User: The target is sulfide:quinone oxidoreductase from Nitrosomonas.

Target sequence: MSIVTTKLDEKLFITGQISVDDLAEIATAGYQSIICNRPDHEEGETQPTSLELEKAARILGINFIYLPIEVGPVSTRKIESFNKLLTELPGPILAFCNTGNRARALYELN

Starting nanobody, numbered sequentially along the chain: QVQLQESGGGLVMTGGSLRLSCAVSGRTSSVKSMAWFRQAPGKEREFVSGMFRRDGSTYSADSVKDRFTISRDKTKNTVYLQMNSLKPEDTAVYYCAANDFSSRALLGNSILYDYWGQGTQVTVSS

Structure prediction before any mutation:
């Protein structure tokens, strides 16, 4: 199953919620890092936990970062954390939340 | 919003042991990872040991991994650093730090920590 990504920058791409099954495609596409912006337990049983995704990503050699962003106003501190991560992580970077919109907002508020 | 307070520092002889504590207060649920850093006079601050809230996993710098252990007591909101087989080169101010994300690749990067304690002095004498 193919995921739909949007390029925001030379290094940064966004998407909606991913699953463990998506990680092989993500690895094949050459992503070096994933940023999970979706808080665990935001949706019931259908949402994979960040830890499940991280364990699977590590097997495939992908760096995984859990930086949860709640729905609603985004704090300055979260924006700062996101910017520092974009600088420090090897790209290409895939950031996700439920729809990708929170990750997009973090980037655009820079 | 998160306050960190170290304690347990002091003077100890070479080969001795010491346990540092970091009391965590405020909005503790926002903390995703915790770490200990240290800074000796004239040196840059360096990573010592860290842990993740999600699964309790821990990682330590190679120079201390066989002597220092980080741990947590959830009931007291306290993180510890057990330091064994202390050497004069362990002499430093030890800082507790916390941030709002988890990353194994970046655990030792001090610039990424938003909350810091005041530090506690550890002095190891010959």
């Amino acid at each position: 199953m193919s995921i739909v990504t949007t390029k925001l920058d030379e290094k940064l791409f966004i998407t909606g919620q991913i699953s463990v099954d998506d990680l092989a495609e993500i690895a094949t596409a050459g992503y070096q890092s994933i940023i999970c912006n979706r808080p665990d337990h935001e949706e019931g049983e259908t949402q994979p936990t960040s830890l499940e995704l991280e364990k699977a990503a590590r097997i495939l050699g992908i760096n995984f970062i859990y930086l949860p962003i709640e729905v609603g106003p985004v704090s300055t501190r979260k924006i700062e954390s996101f910017n520092k991560l974009l600088t420090e992580l090897p790209g290409p970077i895939l950031a996700f939340c439920n729809t990708g919109n929170r990750a997009r907002a973090l980037y655009e508020l820079n | 919003q998160v306050q960190l307070q170290e304690s347990g520092g002091g003077l100890v002889m070479t080969g001795g042991s010491l346990r540092l504590s970091c009391a965590v207060s405020g909005r503790t649920s926002s903390v995703k990872s915790m770490a200990w850093f240290r800074q000796a006079p004239g040196k840059e601050r360096e990573f010592v040991s860290g842990m993740f809230r999600r699964d309790g996993s821990t990682y330590s710098a190679d120079s201390v991994k066989d002597r220092f252990t980080i741990s947590r007591d959830k009931t007291k909101n306290t993180v510890y650093l057990q330091m064994n087989s202390l050497k004069p080169e362990d002499t430093a101010v030890y800082y507790c730090a916390a941030n709002d994300f988890s990353s194994r690749a970046l655990l030792g990067n001090s610039i990424l920590y938003d909350y810091w304690g005041q530090g506690t002095q550890v002095t190891v004498s010959s």

Expert: Every structure and every gain or loss in binding described here is a computed prediction, with no measurement to confirm it.

User: What happens with glutamate in place of the binder's Asp100? This CDR3 aspartate forms salt bridges with target Arg77 and Lys78, and hydrogen bonds with Lys78 and Ser81.

Expert: The mutation is predicted to be harmless but no improvement, so the starting design remains the incumbent. Glu100 touches both basic residues and keeps the Lys78 salt bridge, though the other polar links go. Retaining the charge may be enough here.

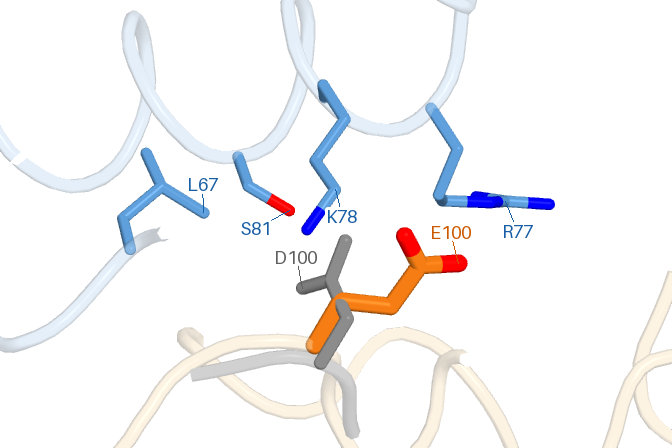
Glutamate in place of Asp100 near target Arg77, Lys78 and Ser81, with the old side chain gray, the new one orange and target residues blue. In every panel, a dashed line is a polar contact in that particular model; the text goes by what most predictions agree on, which may be fewer bonds.

User: How about asparagine in place of Phe101 and glutamate in place of Tyr115, both in CDR3? Phe101 rests against target Ile65, Leu67 and Leu85, while Tyr115 hydrogen-bonds to target Arg77.

Expert: Predicted affinity is much lower, and no reliable binding geometry emerges. A small polar asparagine probably suits that hydrophobic patch poorly, but the two effects cannot be separated.

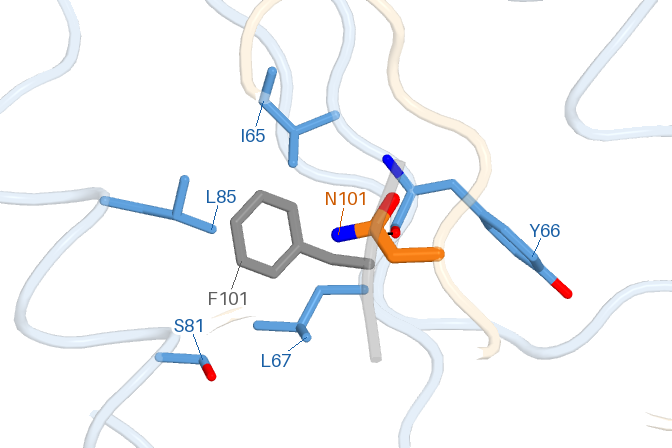
Asparagine in place of Phe101, with target Ile65, Leu67 and Leu85.

User: And histidine in place of Arg54 with glycine in place of Ser103? The binder's Arg54, in CDR2, pairs with target Glu54, hydrogen-bonds to Ser50 and lies against Leu51 and Tyr66. Ser103 touches target Ile65.

Expert: This mutant is expected to be a weaker binder. His54 only grazes target Leu51, Gly103 just brushes Phe64 and Ile65, and the binder's Asp114 stops resting on target Arg77. Shorter and mostly uncharged, histidine seems a poor substitute for arginine, though glycine may contribute too.

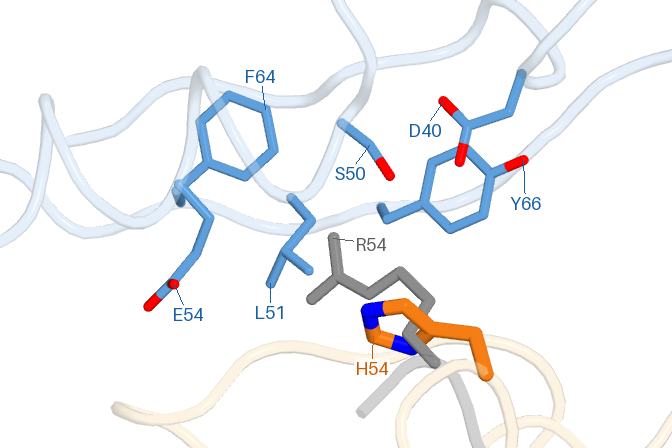
Histidine in place of Arg54, with target Ser50, Leu51, Glu54 and Tyr66.

User: What about lysine in place of Arg54 and tryptophan in place of Tyr115? The original residues engage target Glu54 and Arg77, respectively.

Expert: The pair is predicted to be severely damaging, and the binder's placement becomes uncertain. Lysine keeps the charge but lacks arginine's flat, hydrogen-bonding tip, while tryptophan adds bulk and loses the hydroxyl. Either could be responsible.

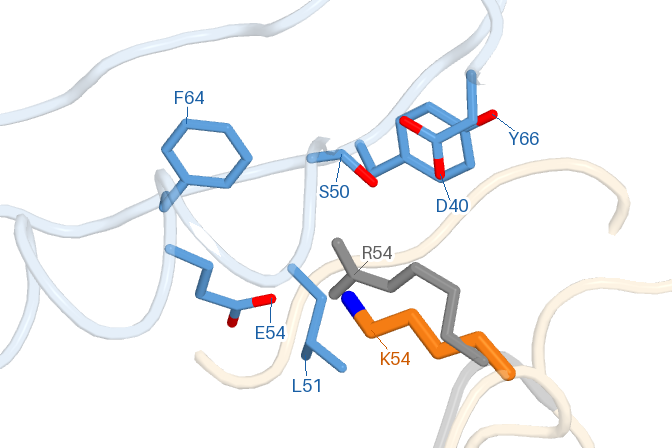
Lysine in place of Arg54, overlaid on the incumbent's pose beside target Ser50, Glu54 and Tyr66.

User: What does histidine in place of Arg54 do alone, at the contact with target Ser50, Leu51, Glu54 and Tyr66?

Expert: It is expected to reduce affinity, so histidine needs no help from glycine to cause a loss. The modelled complex is too uncertain to assign contacts, but arginine's reach and charge are likely missed.

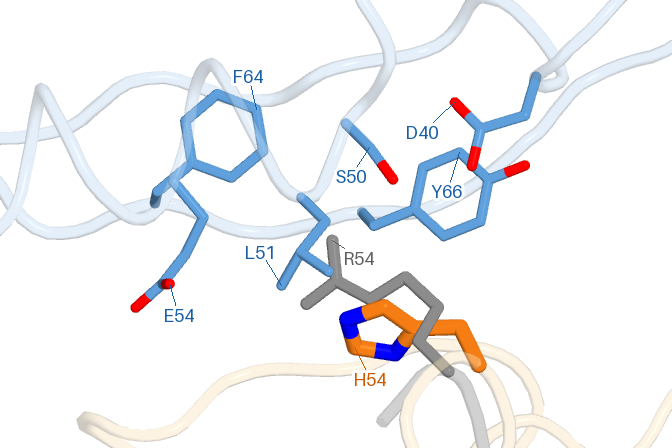
Histidine in place of Arg54, near target Ser50, Leu51, Glu54 and Tyr66.

User: How does valine in place of Ile111 fare? This CDR3 residue hydrogen-bonds through its backbone to target Lys84.

Expert: It is predicted to be very harmful, leaving no dependable model of the complex. The contacts do not explain this, since valine offers the same backbone.

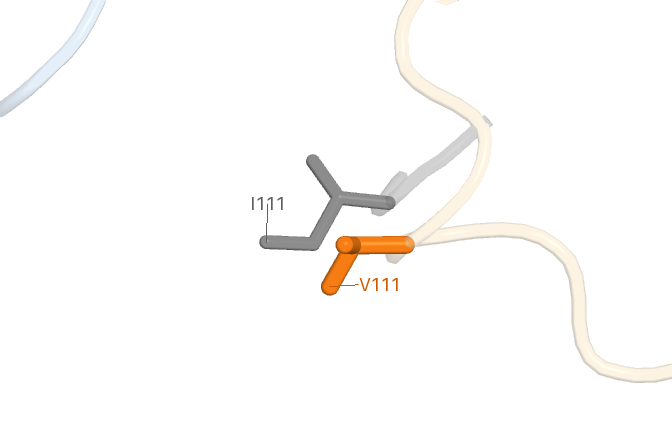
Valine in place of Ile111, with no target residue near enough to draw.

User: And leucine in place of Phe101, the ring against target Ile65, Leu67 and Leu85?

Expert: A much weaker binder is expected, with no clear position on the target. Leucine is hydrophobic too, which suggests that this patch needs the size or flat shape of the ring.

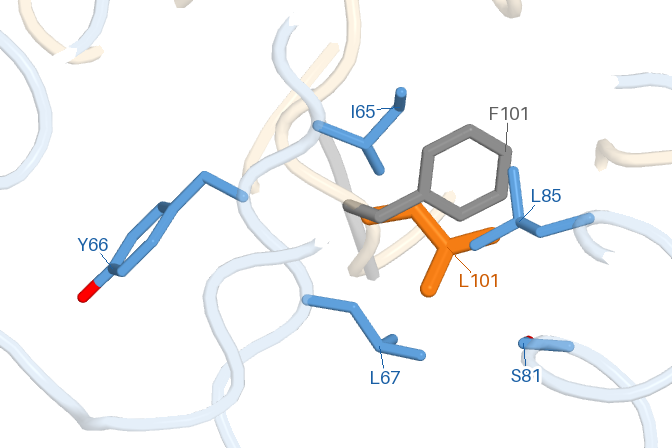
Leucine in place of Phe101, overlaid on the incumbent's pose beside target Ile65, Leu67 and Leu85.

User: What about tryptophan in place of Arg54 and phenylalanine in place of Asp55? Both CDR2 residues touch target Leu51, and the arginine also pairs with target Glu54.

Expert: Predicted affinity is far lower, and the binding arrangement is unresolved. Aromatic rings might suit a leucine neighbour, but these give up the salt bridge and may crowd the site. Their individual shares are unknown.

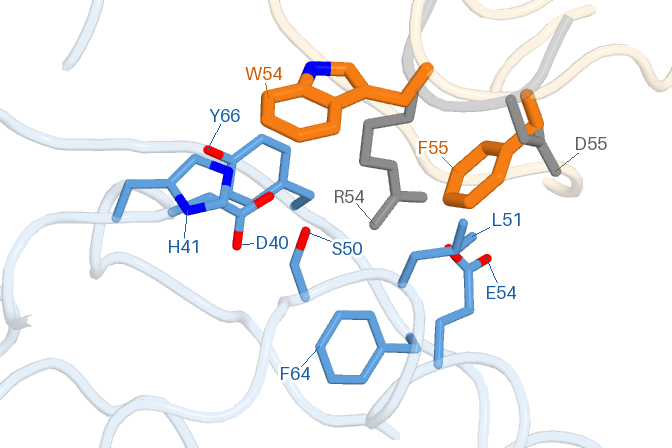
Tryptophan in place of Arg54 and phenylalanine in place of Asp55, overlaid on the incumbent's pose near target Leu51, Glu54 and Tyr66.

User: How about valine in place of Ala105 and proline in place of Asn109? In CDR3, the alanine touches target Asn63 and the asparagine hydrogen-bonds to target Glu88.

Expert: Together they are predicted to be highly damaging, and no trustworthy pose results. Proline cannot donate that hydrogen bond and restricts the backbone, while valine needs more room. Either might disturb the loop.

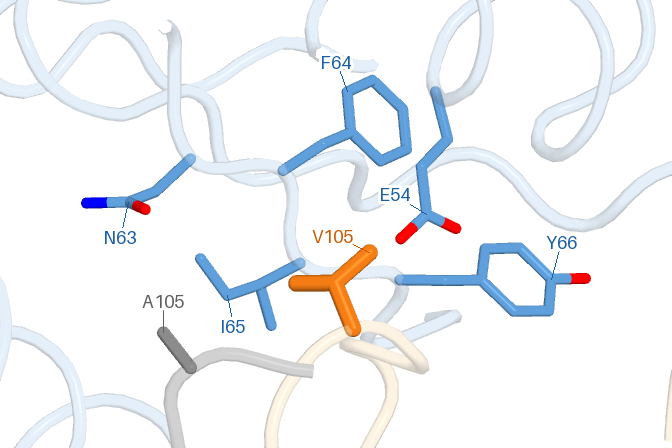
Valine in place of Ala105, overlaid on the incumbent's pose near target Asn63, Phe64 and Ile65.

User: And arginine in place of Asn109, the hydrogen-bond partner of target Glu88?

Expert: This is predicted to be helpful, and the mutant becomes the incumbent. Arg109 forms a salt bridge with Glu88. The binder's Ser103 also gains a hydrogen bond to the backbone of target Phe64, and Ile111 settles against Glu88. Giving that acidic helix residue an opposite charge probably accounts for the gain.

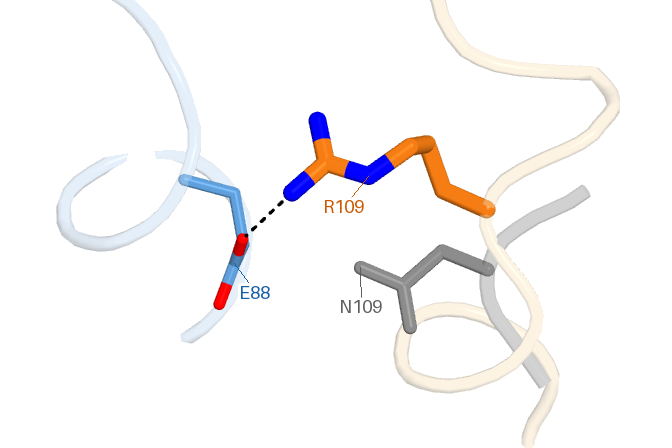
Arginine in place of Asn109, with target Glu88.

User: With Arg109 kept, what about methionine in place of Leu112? This CDR3 leucine lies against target Lys84 and Glu88.

Expert: The mutation is expected to enhance affinity and is carried forward. Met112 keeps both neighbours and also reaches target Leu85. The binder's Ile111 regains its backbone bond to Lys84, while Ser103 loses its bond to Phe64. A longer, flexible side chain seems to fit this helix face better.

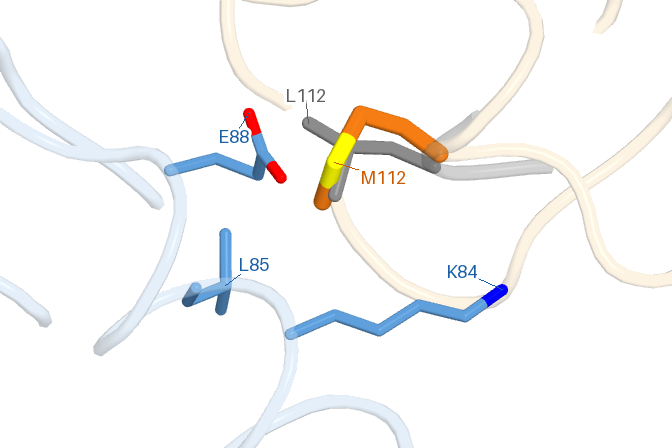
Methionine in place of Leu112, with target Lys84, Leu85 and Glu88.

User: What happens with glycine in place of Thr28 and arginine in place of Ile111? Thr28, in CDR1, has no lasting target contact, and Ile111 has its backbone bond to target Lys84.

Expert: Predicted affinity is about the same, so the incumbent stays. Gly28 makes no stable contact either. Arg111 keeps the backbone bond and adds a salt bridge to target Glu88, which may offer little because Arg109 already pairs with it.

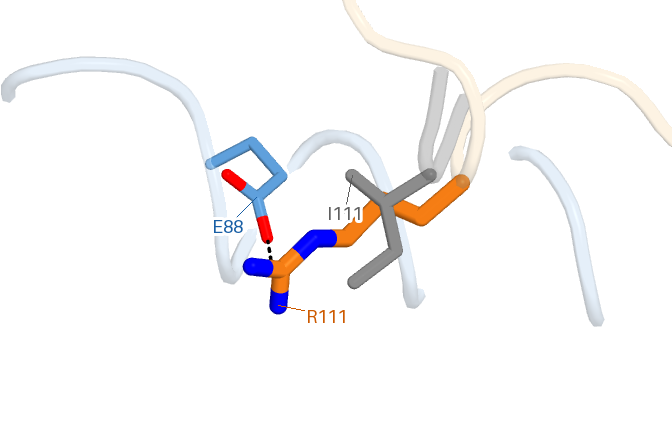
Arginine in place of Ile111, with target Glu88.

User: How about serine in place of Asp114 and aspartate in place of Tyr115? In the incumbent, Asp114 forms a salt bridge with target Lys84, while Tyr115 leans on and hydrogen-bonds to target Arg77.

Expert: The pair is predicted to be advantageous, and both mutations join the incumbent. Ser114 trades the Lys84 bridge for a hydrogen bond and close contact with Arg77, and Asp115 forms a salt bridge with that same arginine. The binder's Phe101 also comes against target Ser81. Moving the negative charge one position along may serve Arg77 better, but neither mutation can be credited alone.

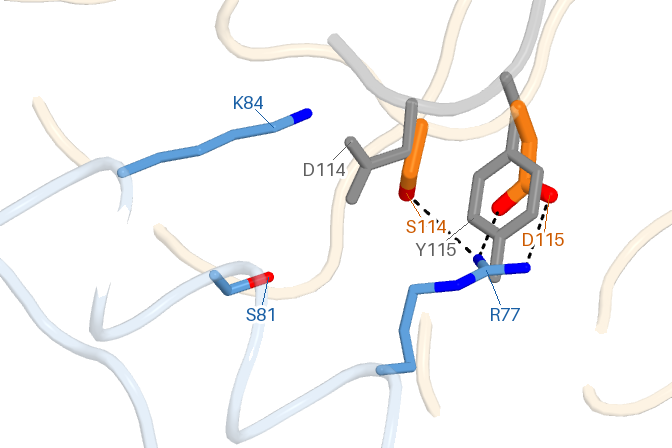
Serine in place of Asp114 and aspartate in place of Tyr115, with target Arg77, Ser81 and Lys84.

User: What does glutamate in place of Asp100 do in this background? The aspartate now touches target Lys78 and hydrogen-bonds to Ser81.

Expert: Here it is expected to reduce affinity sharply. Glu100 keeps the Ser81 bond but leaves Lys78, and the binder shifts. Its Lys32 loses target Pro68, while its Arg54 loses target Ser50 and Tyr66 and approaches the like-charged Arg58. Arg109 packs against target Glu88, apparently without compensating. Since the starting design accepts glutamate, the remodelled CDR3 may have less room for the extra length.

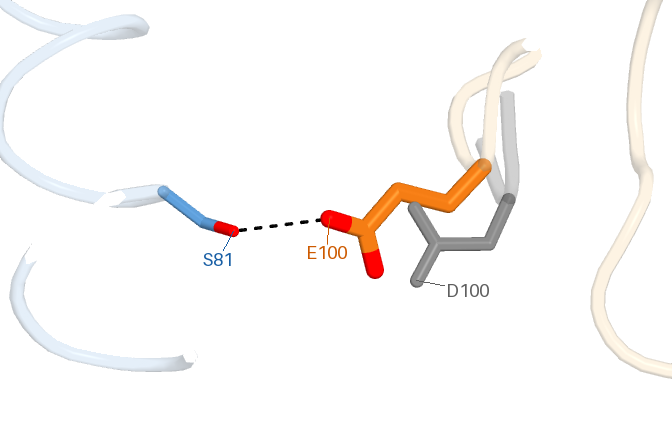
Glutamate in place of Asp100 beside target Ser81, with the incumbent overlaid on the mutant's pose.

User: And serine in place of Arg54 together with glutamate in place of Asp100? The arginine holds target Ser50, Leu51, Glu54 and Tyr66, and the aspartate meets target Lys78 and Ser81.

Expert: This is expected to be a far weaker binder. Ser54 finds no lasting partner, and Glu100 keeps only Ser81. As the binder moves, its Lys32, Asp55 and Ser102 lose their links to target Pro68, Leu51 and Tyr66, respectively, though Arg109 packs against Glu88. Glutamate alone already brings a large predicted loss, so serine's share is unclear.

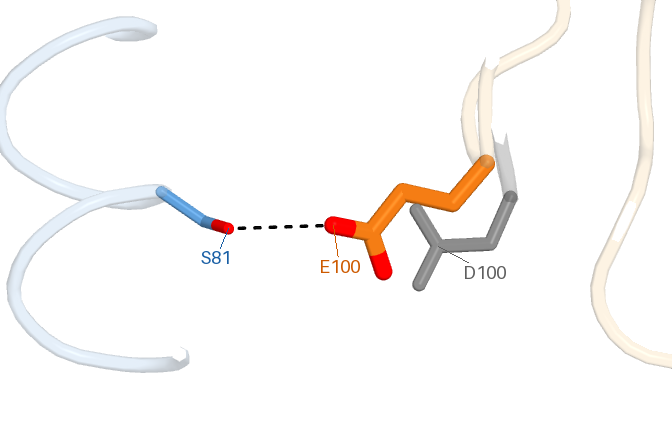
Glutamate in place of Asp100 near target Ser81, with the incumbent superimposed on the mutant's pose.

User: What about leucine in place of Met112, which touches target Lys84, Leu85 and Glu88?

Expert: The reversal is predicted to be harmful, so methionine stays. Leu112 retains Lys84 and Glu88 but loses Leu85, supporting the idea that methionine's reach matters.

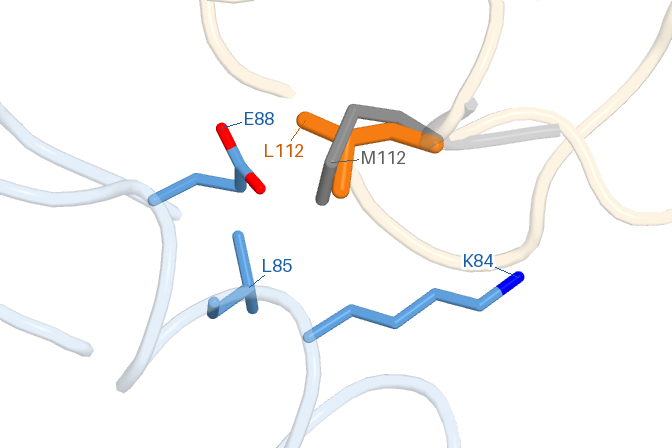
Leucine in place of Met112, with target Lys84, Leu85 and Glu88.

User: And arginine in place of Ile111 by itself, where the backbone bonds to target Lys84?

Expert: It is predicted to be tolerated, with no clear gain, and is not kept. Arg111 preserves that bond and again pairs with target Glu88. The binder's Arg54 packs against target Ser50, but Met112 loses Leu85. The added salt bridge may be redundant, or offset by that loss.

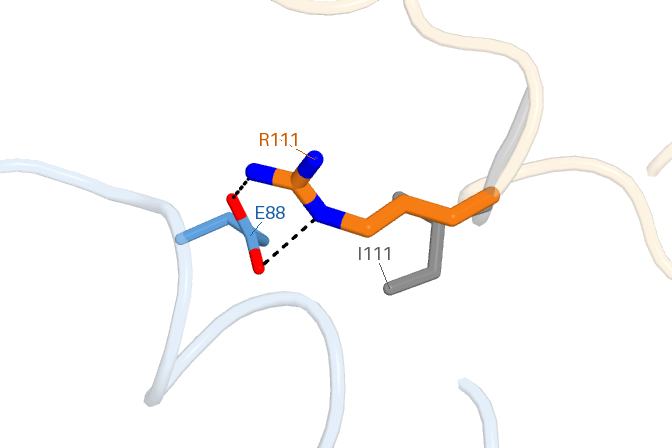
Arginine in place of Ile111, beside target Glu88.

User: Which design comes out best overall?

Expert: The one carrying Arg109, Met112, Ser114 and Asp115. Its predicted affinity is much higher than the starting design's, and its interface is modelled with confidence.

Final sequence: QVQLQESGGGLVMTGGSLRLSCAVSGRTSSVKSMAWFRQAPGKEREFVSGMFRRDGSTYSADSVKDRFTISRDKTKNTVYLQMNSLKPEDTAVYYCAANDFSSRALLGRSIMYSDWGQGTQVTVSS

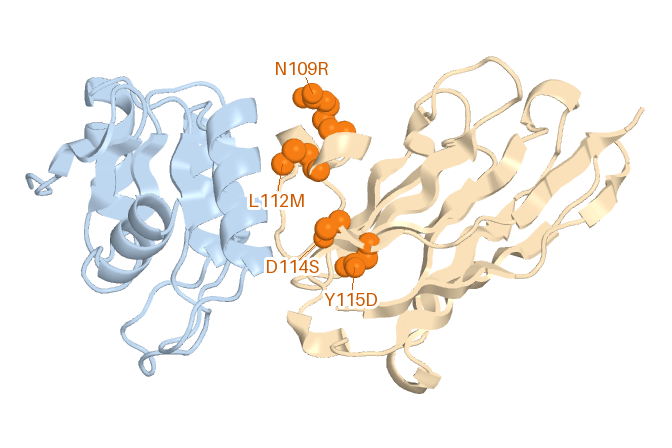
The whole final complex, with the target pale blue, the binder pale orange and side chains that differ from the start as orange spheres.

User: What does this target want from a binder?

Expert: The predictions favor phenylalanine at binder position 101, covering target Ile65, Leu67 and Leu85, and arginine at binder position 54, reaching target Ser50, Leu51, Glu54 and Tyr66. The binder's Ser102 also makes a backbone-to-backbone hydrogen bond with target Tyr66, though its importance is untested.

Along the target helix from Arg77 to Glu88, they favor matched charges and close packing: Arg109 for Glu88, the long hydrophobic Met112 for Leu85, Ser114 with Asp115 for Arg77, and the short Asp100 for Lys78 and Ser81.

They disfavor leucine at binder position 101, histidine at 54, valine at 111 and, in the remodelled CDR3, glutamate at 100. Every combination that replaces Arg54 or Phe101 also has lower predicted affinity, and a further positive charge facing target Glu88 brings no expected benefit.